# Editing a helical minibinder against a DUF507 protein

The starting design was a 78-residue minibinder that laid two of its three helices against a bacterial DUF507 domain-containing protein.

Target sequence: MRLSEERIEFLSNQIAQTLLNKKLVGYYNRKKKLNNVIAHIMMMDLKMEDKIDEEVVKMIKSIKRDIPEGSSEWVSIFQEKKAEIAKRHNYIY

Starting binder: PSEEERKRAARNALIAQFIAIAARKILNAIKILEKDEDAPENPDYEAILKVIFDIIKKELGDDNPAFEKALQEAVDGL

Backbone model:
């Protein structure tokens, strides 16, 4: 996963505090409750991204011809297949 | 650009896309929480999205056009 749980918790704290400080959200959104919702959403989306990335890499490796990782062909196939596999998991873009 | 730079740019573009989705989900959750409480009289959802994007962008430390495009698309979808 690109972001650690510790970094996600940091980001969720920063987002919640900034929204409250700028009065962009109501006072009834207690910082802790808002913080937990943000952290949960970010964690779930990033875990799903990691799962999808792993499936795409496995699929590319199953292609019988050698496609070097990072080549323009690899990147093109990766992006195309990532969109397809994300759709299969009902992941909303 | 080097091969490594192309790989990094492609991953950052995909991450910007996923973070835009997360930001929209966070905004929708805020709307739900505010339905039953004292919400701001004129909620500024664009400002909320900008705060979320700016904080995540600063943490990633990448000045990538994909983040600005993703933010604009999220704002346009309001």
């Amino acid at each position: 996963m690109r972001l650690s749980e510790e970094r996600i918790e940091f980001l969720s704290n920063q987002i919640a505090q900034t929204l409250l400080n700028k009065k962009l959200v109501g006072y009834y959104n207690r910082k802790k409750k808002l913080n937990n919702v943000i952290a949960h959403i970010m964690m779930m989306d990033l875990k799903m991204e990691d799962k999808i990335d792993e499936e795409v890499v496995k699929m590319i490796k199953s292609i019988k011809r050698d496609i070097p990782e990072g080549s323009s062909e690899w990147v093109s196939i990766f992006q195309e297949k990532k969109a397809e596999i994300a759709k299969r998991h009902n992941y909303i873009y | 650009p080097s091969e490594e730079e192309r790989k990094r740019a492609a991953r950052n573009a995909l991450i910007a896309q996923f973070i835009a989705i997360a930001a929209r989900k966070i905004l929708n959750a805020i709307k739900i929480l505010e339905k039953d409480e004292d919400a701001p009289e004129n909620p500024d959802y664009e400002a909320i999205l900008k705060v979320i994007f700016d904080i995540i962008k600063k943490e990633l430390g990448d000045d990538n056009p994909a983040f600005e495009k993703a933010l604009q698309e999220a704002v346009d979808g309001l």

On the binder's first helix, Phe18 and Ile21 met target Tyr91 and Tyr93, respectively, while Lys25 formed a salt bridge with target Asp45. Along the second, Ile48, Val51, Ile52 and Ile55 covered a largely hydrophobic target surface that included Ile15, Leu19 and Leu24. Binder Glu59 paired with target Arg7.

A script chose the edits, and each candidate was built on the running best and compared with it. All structures and binding changes here were computed, not measured.

## E3A and I21L

Binder Glu3 had no steady target contact, and Ile21 rested on target Tyr93. Predicted binding was about unchanged. Ala3 stayed off the interface, while Leu21 reached both target Tyr91 and Tyr93, apparently an equivalent hydrophobic fit. Neither edit was kept.

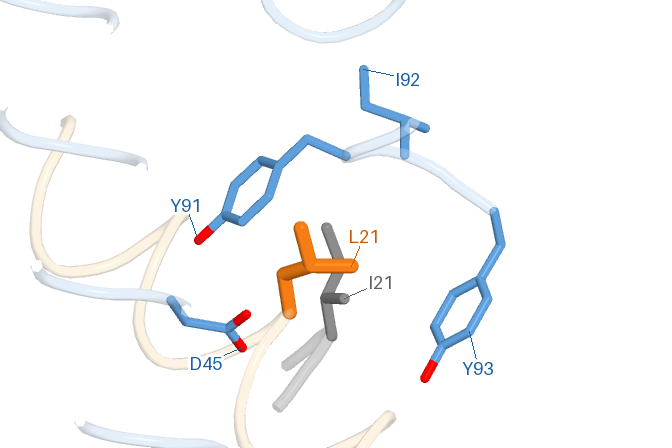
I21L near target Tyr91 and Tyr93, with the old side chain gray, the new one orange and target residues blue. Throughout, dashed lines are the polar contacts of just the one model drawn; the text follows the consensus of the predictions, so the two can differ.

## F18W

Binder Phe18 lay against target Glu49 and Tyr91. The larger ring was predicted to leave binding much as it was. Trp18 spread across target Leu3, Met42, Asp45, Leu46 and Glu49, but left Tyr91, and binder Gln17 lost target Tyr93. Gains and losses may have cancelled, and Phe18 stayed.

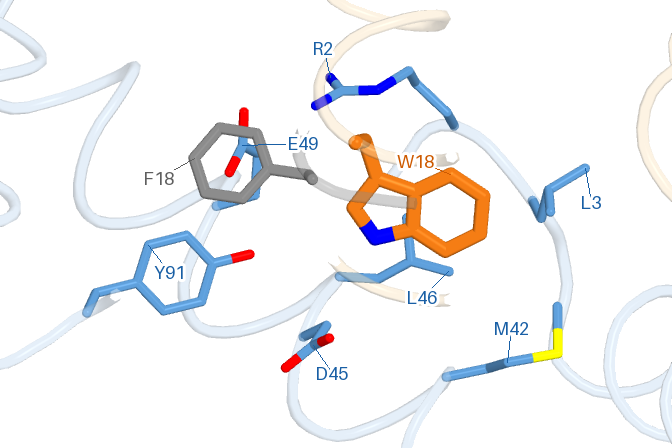
F18W among target Leu3, Met42, Asp45, Leu46, Glu49 and Tyr91.

## E34D and E59A

Binder Glu34 hydrogen-bonded to target Tyr28 and the Gly26 backbone. Glu59 touched target Leu11 and held Arg7 through packing, a salt bridge and a backbone hydrogen bond. Shortening both had little predicted effect. Asp34 kept the Gly26 bond, and Ala59 touched only Leu11, suggesting that the salt bridge was dispensable here. The starting design remained the running best.

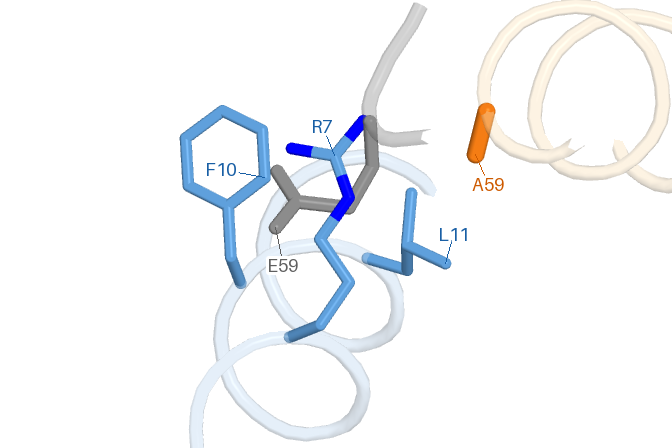
E59A beside target Arg7, Phe10 and Leu11.

## F18L

This edit replaced the binder ring that met target Glu49 and Tyr91 with an aliphatic side chain. Modelled binding held steady. Leu18 preserved both contacts and added target Met1, so the position seemed to accept hydrophobic bulk without needing a ring. The edit was not carried forward.

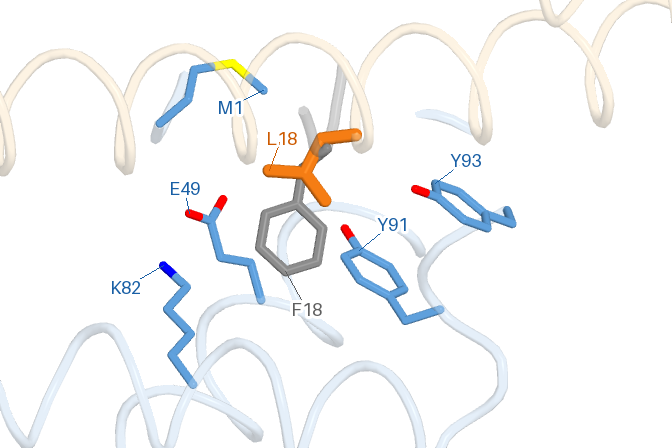
F18L with target Met1, Glu49 and Tyr91.

## E34L and E59I

The binder glutamates bonded to target Gly26 and Tyr28, and to Arg7, both became hydrophobic. The pair was predicted to diminish binding and was dropped. Leu34 only grazed Gly26, Ile59 sat on target Phe10 and Leu11, and binder Ile30 and Pro40 lost target Val25. Since the Arg7 bridge had been expendable earlier, the lost loop contacts are a plausible cause, though the edits were not separated.

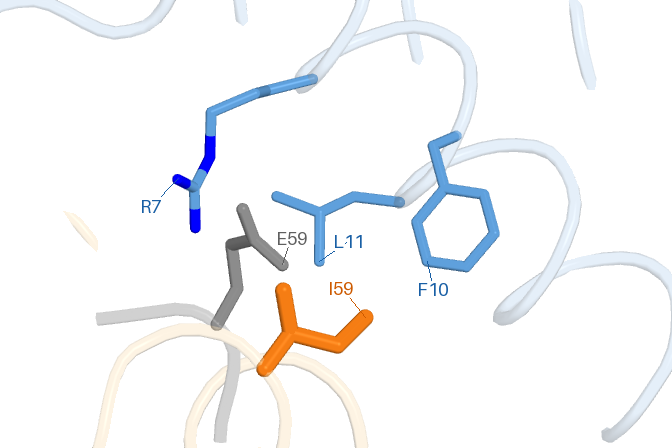
E59I next to target Arg7, Phe10 and Leu11.

## I30E and E59L

Binder Ile30 nestled against target Val25 and Leu34, while Glu59 paired with target Arg7. These edits were predicted to diminish binding sharply, and were discarded. No reliable pose emerged. Putting a carboxylate against a hydrophobic patch could be costly, but Leu59 may also have contributed.

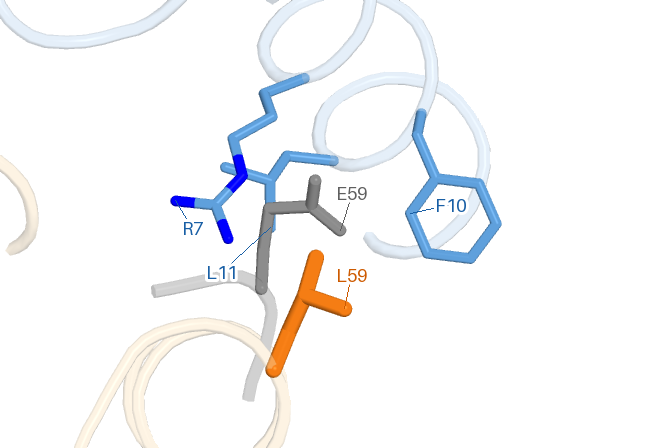
E59L at the site of target Arg7, Phe10 and Leu11.

## K25I and E59R

Both edited binder residues made salt bridges: Lys25, which also touched target Ile41, with target Asp45, and Glu59 with target Arg7. Predicted binding fell steeply, so neither edit survived. The binder's placement was too uncertain to read contacts. Ile25 cannot pair with an aspartate, and Arg59 might repel Arg7, so either could have mattered.

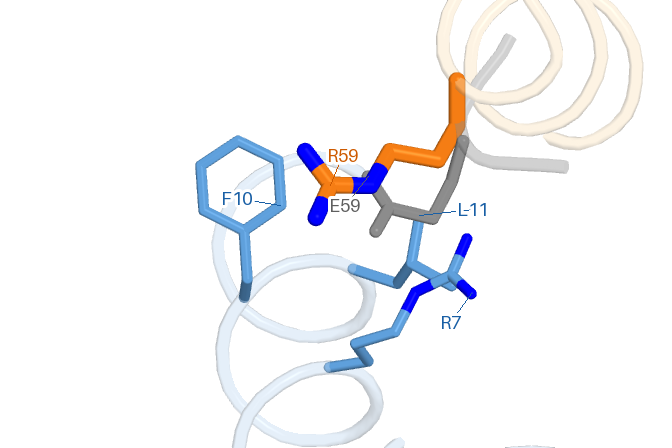
E59R at the site of target Arg7, Phe10 and Leu11.

## L33Y and E37V

Binder Leu33 leaned on target Lys33, and Glu37, in a loop, had no lasting contact. The prediction showed no real change in binding. Tyr33 met target Tyr28 and Leu34, and Val37 met target Tyr27 and Tyr28. Losses elsewhere, including binder Lys25 against target Ile41, perhaps offset the new packing. The running best stood.

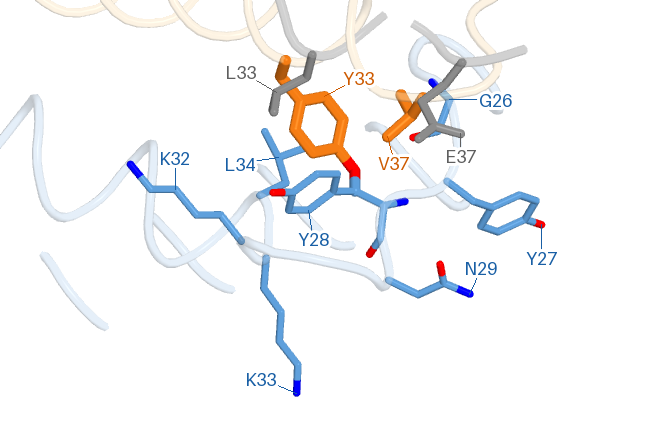
L33Y and E37V near target Tyr27, Tyr28, Lys33 and Leu34.

## A39S and E59Q

Binder Ala39 made no steady contact, whereas Glu59 was the charged partner of target Arg7. Binding was predicted to stay level. Ser39 brushed target Gly26, and Gln59 lay along target Arg7, Phe10 and Leu11, again suggesting that the charge was optional. Both edits were set aside.

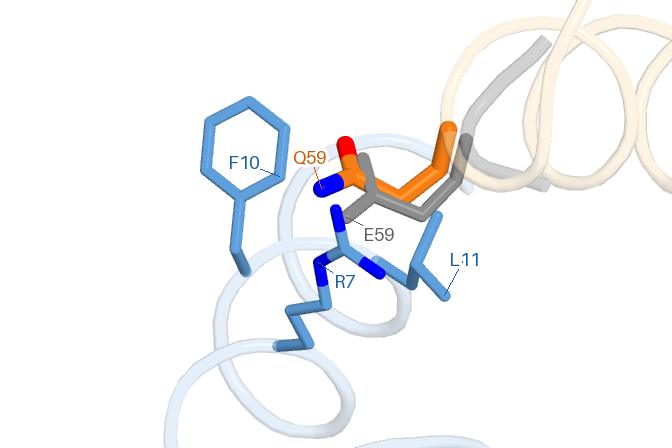
E59Q alongside target Arg7, Phe10 and Leu11.

## N12D and F67E

Neither binder Asn12, on the first helix, nor Phe67, on the third, steadily touched the target. Together the edits were predicted to boost binding, and this candidate became the running best.

The new acids made no steady contacts either. Elsewhere, binder Phe18 gained target Asp45, Leu33 gained target Val37, and Glu59 gained target Leu3 while keeping only its salt bridge to Arg7. An indirect effect on charge or helix packing is possible, but the contacts don't explain the gain.

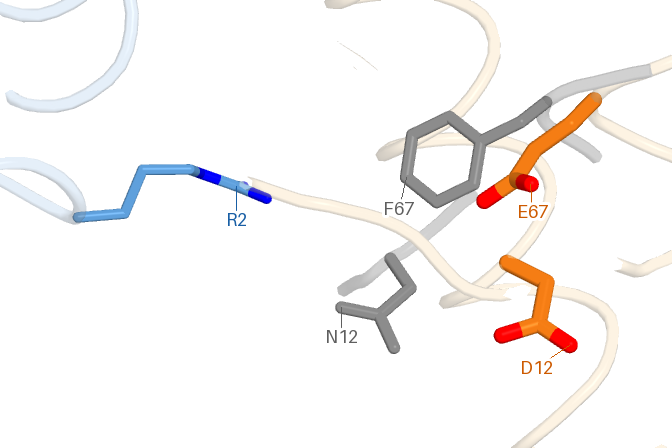
N12D and F67E, with target Arg2.

## A22T and K25A

Binder Ala22 skimmed target Ile41 and Asp45, while Lys25 lay against both and formed a salt bridge with Asp45. A large drop in binding was predicted, and the edits were rejected. The pose shifted, leaving Thr22 faintly touching target Ile15 and Met42, and Ala25 on target Ile41 and Met42. Both replacements of Lys25 had now accompanied steep declines, implicating its salt bridge, although neither was tested alone.

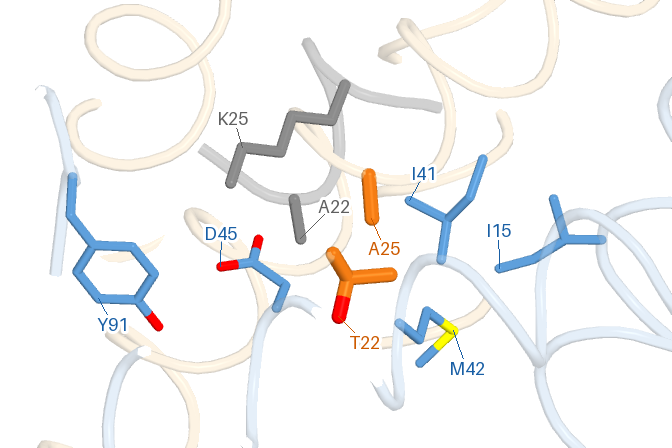
K25A and A22T near target Ile15, Ile41, Met42 and Asp45.

## I21E and N28I

In the running best, binder Ile21 touched target Tyr91 and Tyr93, and Asn28 had no steady partner. This combination was predicted to diminish binding and was not kept. Glu21 left both tyrosines for target Ile92, while Ile28 stayed clear. A charged side chain probably suited this aromatic patch poorly, though an effect of Ile28 cannot be excluded.

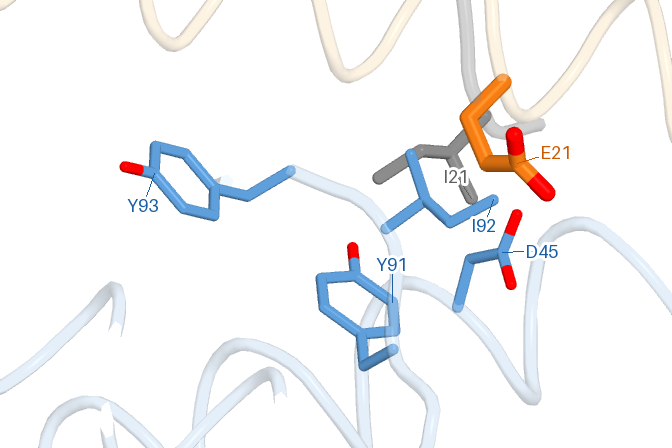
I21E near target Tyr91, Ile92 and Tyr93.

## I15T and L33E

Binder Ile15 only brushed target Arg2, and Leu33 rested on target Lys33 and Val37. Computed binding hardly moved. Thr15 remained marginal, while Glu33 traded hydrophobic packing for a salt bridge with target Lys33, apparently an even exchange. The running best was unchanged.

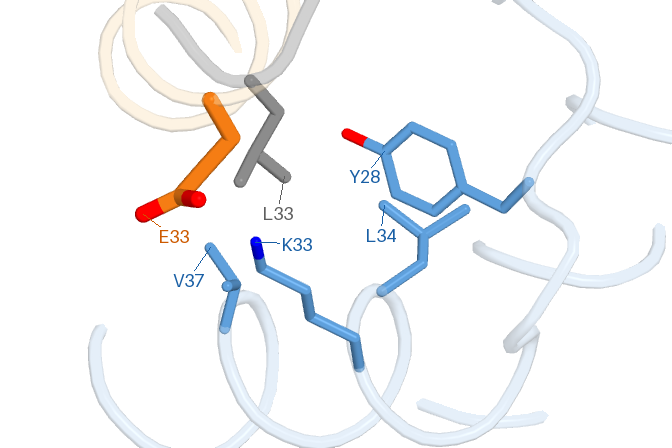
L33E beside target Lys33 and Val37.

## E59D

Binder Glu59 now touched target Leu3 and Leu11 and bridged to Arg7. Removing one methylene was predicted to diminish binding, so glutamate stayed. Asp59 kept Leu11 and the salt bridge and made a backbone hydrogen bond to Arg7, but lost Leu3. Length alone is a poor explanation, since alanine had been tolerated in an earlier pair. Aspartate's weak helix preference may have played a part.

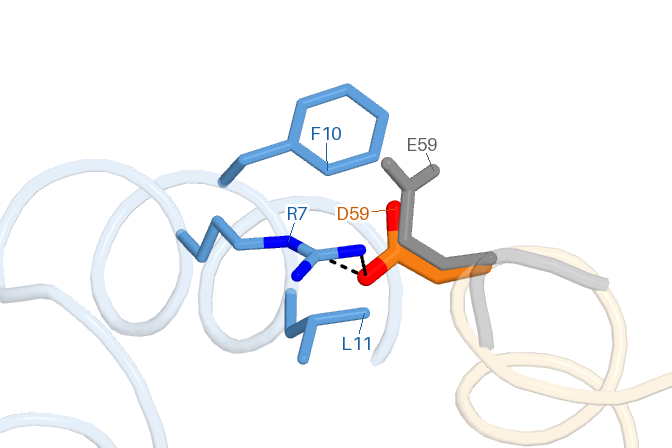
E59D with target Arg7, Phe10 and Leu11, the old binder laid onto the new pose.

## I21F and I30K

Binder Ile21 sat on target Tyr91 and Tyr93, and Ile30 on target Leu34. The two edits were predicted to diminish binding greatly and were abandoned. In a shifted pose, Phe21 met target Asp45 instead of the tyrosines, and Lys30 had no steady contact. Position 30 had now fared badly with either charge, hinting that it needs a hydrophobic residue, although the ring at 21 could share the blame.

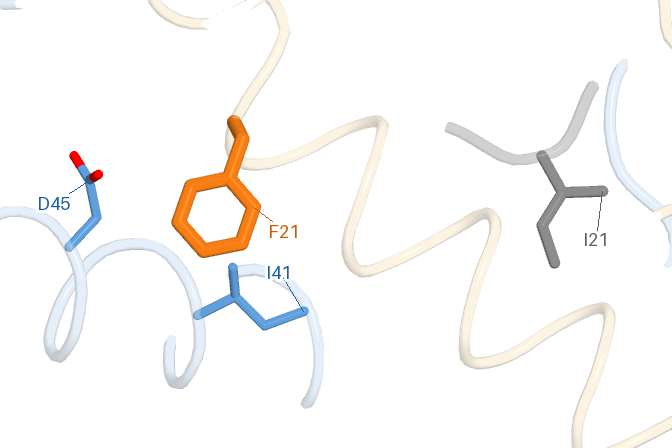
I21F near target Ile41 and Asp45, the old binder laid onto the new pose.

## I21M

Here only binder Ile21, the partner of target Tyr91 and Tyr93, changed. Predicted binding was essentially the same. Met21 touched target Tyr91 and Ile92, and like leucine it seemed to offer adequate nonpolar cover. Isoleucine was retained.

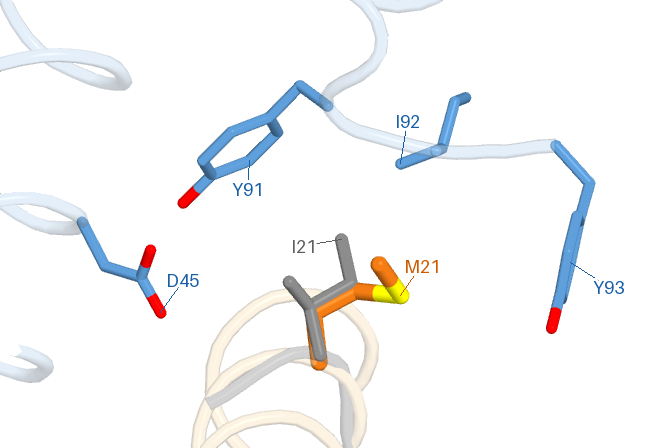
I21M against target Tyr91, Ile92 and Tyr93.

## I15T and I48R

Binder Ile15 made glancing contact with target Arg2, while Ile48 covered target Leu19 and Leu24. The pair was predicted to boost binding, and both edits entered the running best.

The pose shifted, with Thr15 still peripheral. Arg48 lay on target Leu19 and Val25 and hydrogen-bonded to the target's Leu24 backbone. Arginine can pack with its carbon chain while donating a hydrogen bond from its tip, which may suit this edge of a hydrophobic patch. The earlier neutral pair containing I15T points toward Arg48, without isolating it.

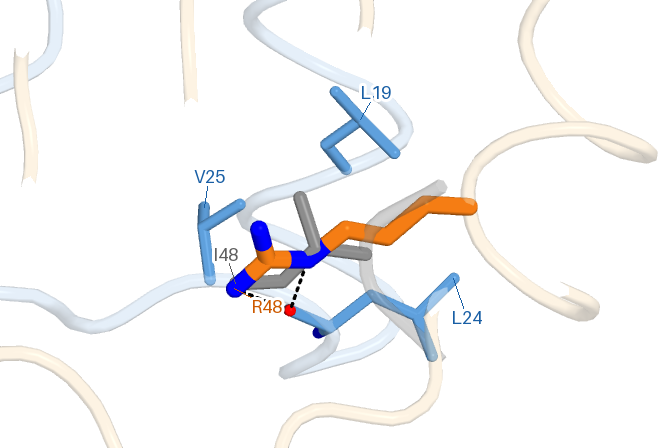
I48R with target Leu19, Leu24 and Val25.

## A22Q

In the shifted pose, binder Ala22 touched target Leu46. Glutamine was predicted to boost binding, and the edit was kept. Gln22 hydrogen-bonded to target Asp45, while binder Lys25 gained packing against that same aspartate, Phe18 regained target Leu46, and Ile21 picked up target Ile92. The longer polar side chain probably helped by giving Asp45 a second partner.

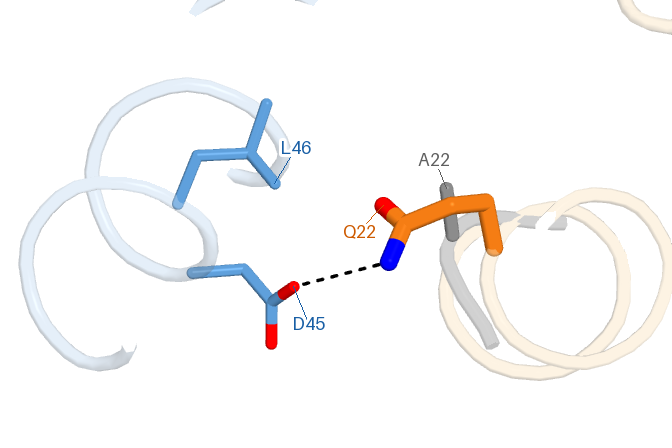
A22Q beside target Asp45 and Leu46.

## The final design

The overall best carried N12D, I15T, A22Q, I48R and F67E. It was predicted to bind far better than the start, with a confidently modelled interface.

Final binder: PSEEERKRAARDALTAQFIAIQARKILNAIKILEKDEDAPENPDYEARLKVIFDIIKKELGDDNPAEEKALQEAVDGL

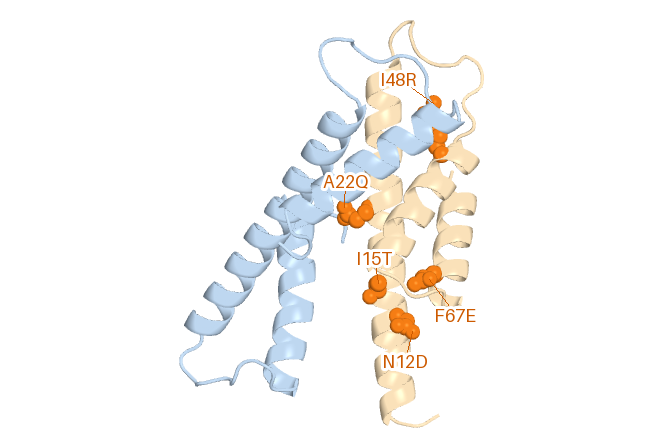
The final complex, with the target pale blue, the binder pale orange and side chains that differ from the start as orange spheres.

## What this target wants from a binder

The predictions favored a hydrophobic core with well-placed polar partners. Binder Val51, Ile52, Ile55 and Ile56 covered the target helix around Ile15 and Leu19, and Ile26 met target Ile38 and Met42, though none was varied. Position 18 accepted phenylalanine, leucine or tryptophan. Position 21, by target Tyr93, suited isoleucine, leucine or methionine, and Ile30 appeared best left hydrophobic against target Leu34.

Among polar contacts, the predictions favored binder Lys25 and Gln22 together at target Asp45, with Lys25 also bonding to the target's Ile92 backbone. Arg48, alongside Thr15, suited the target's Leu24 loop. Glu59 was a sound choice near target Arg7, although its charge seemed optional. Asp12 and Glu67 helped as a pair, for unclear reasons.

The clearest edit to avoid was aspartate at 59. On weaker evidence from paired edits, the predictions also disfavored removing Lys25, charging position 30, placing glutamate or phenylalanine at 21, leucine at 34, and isoleucine, leucine or arginine at 59. Extra contacts alone did not reliably improve predicted binding.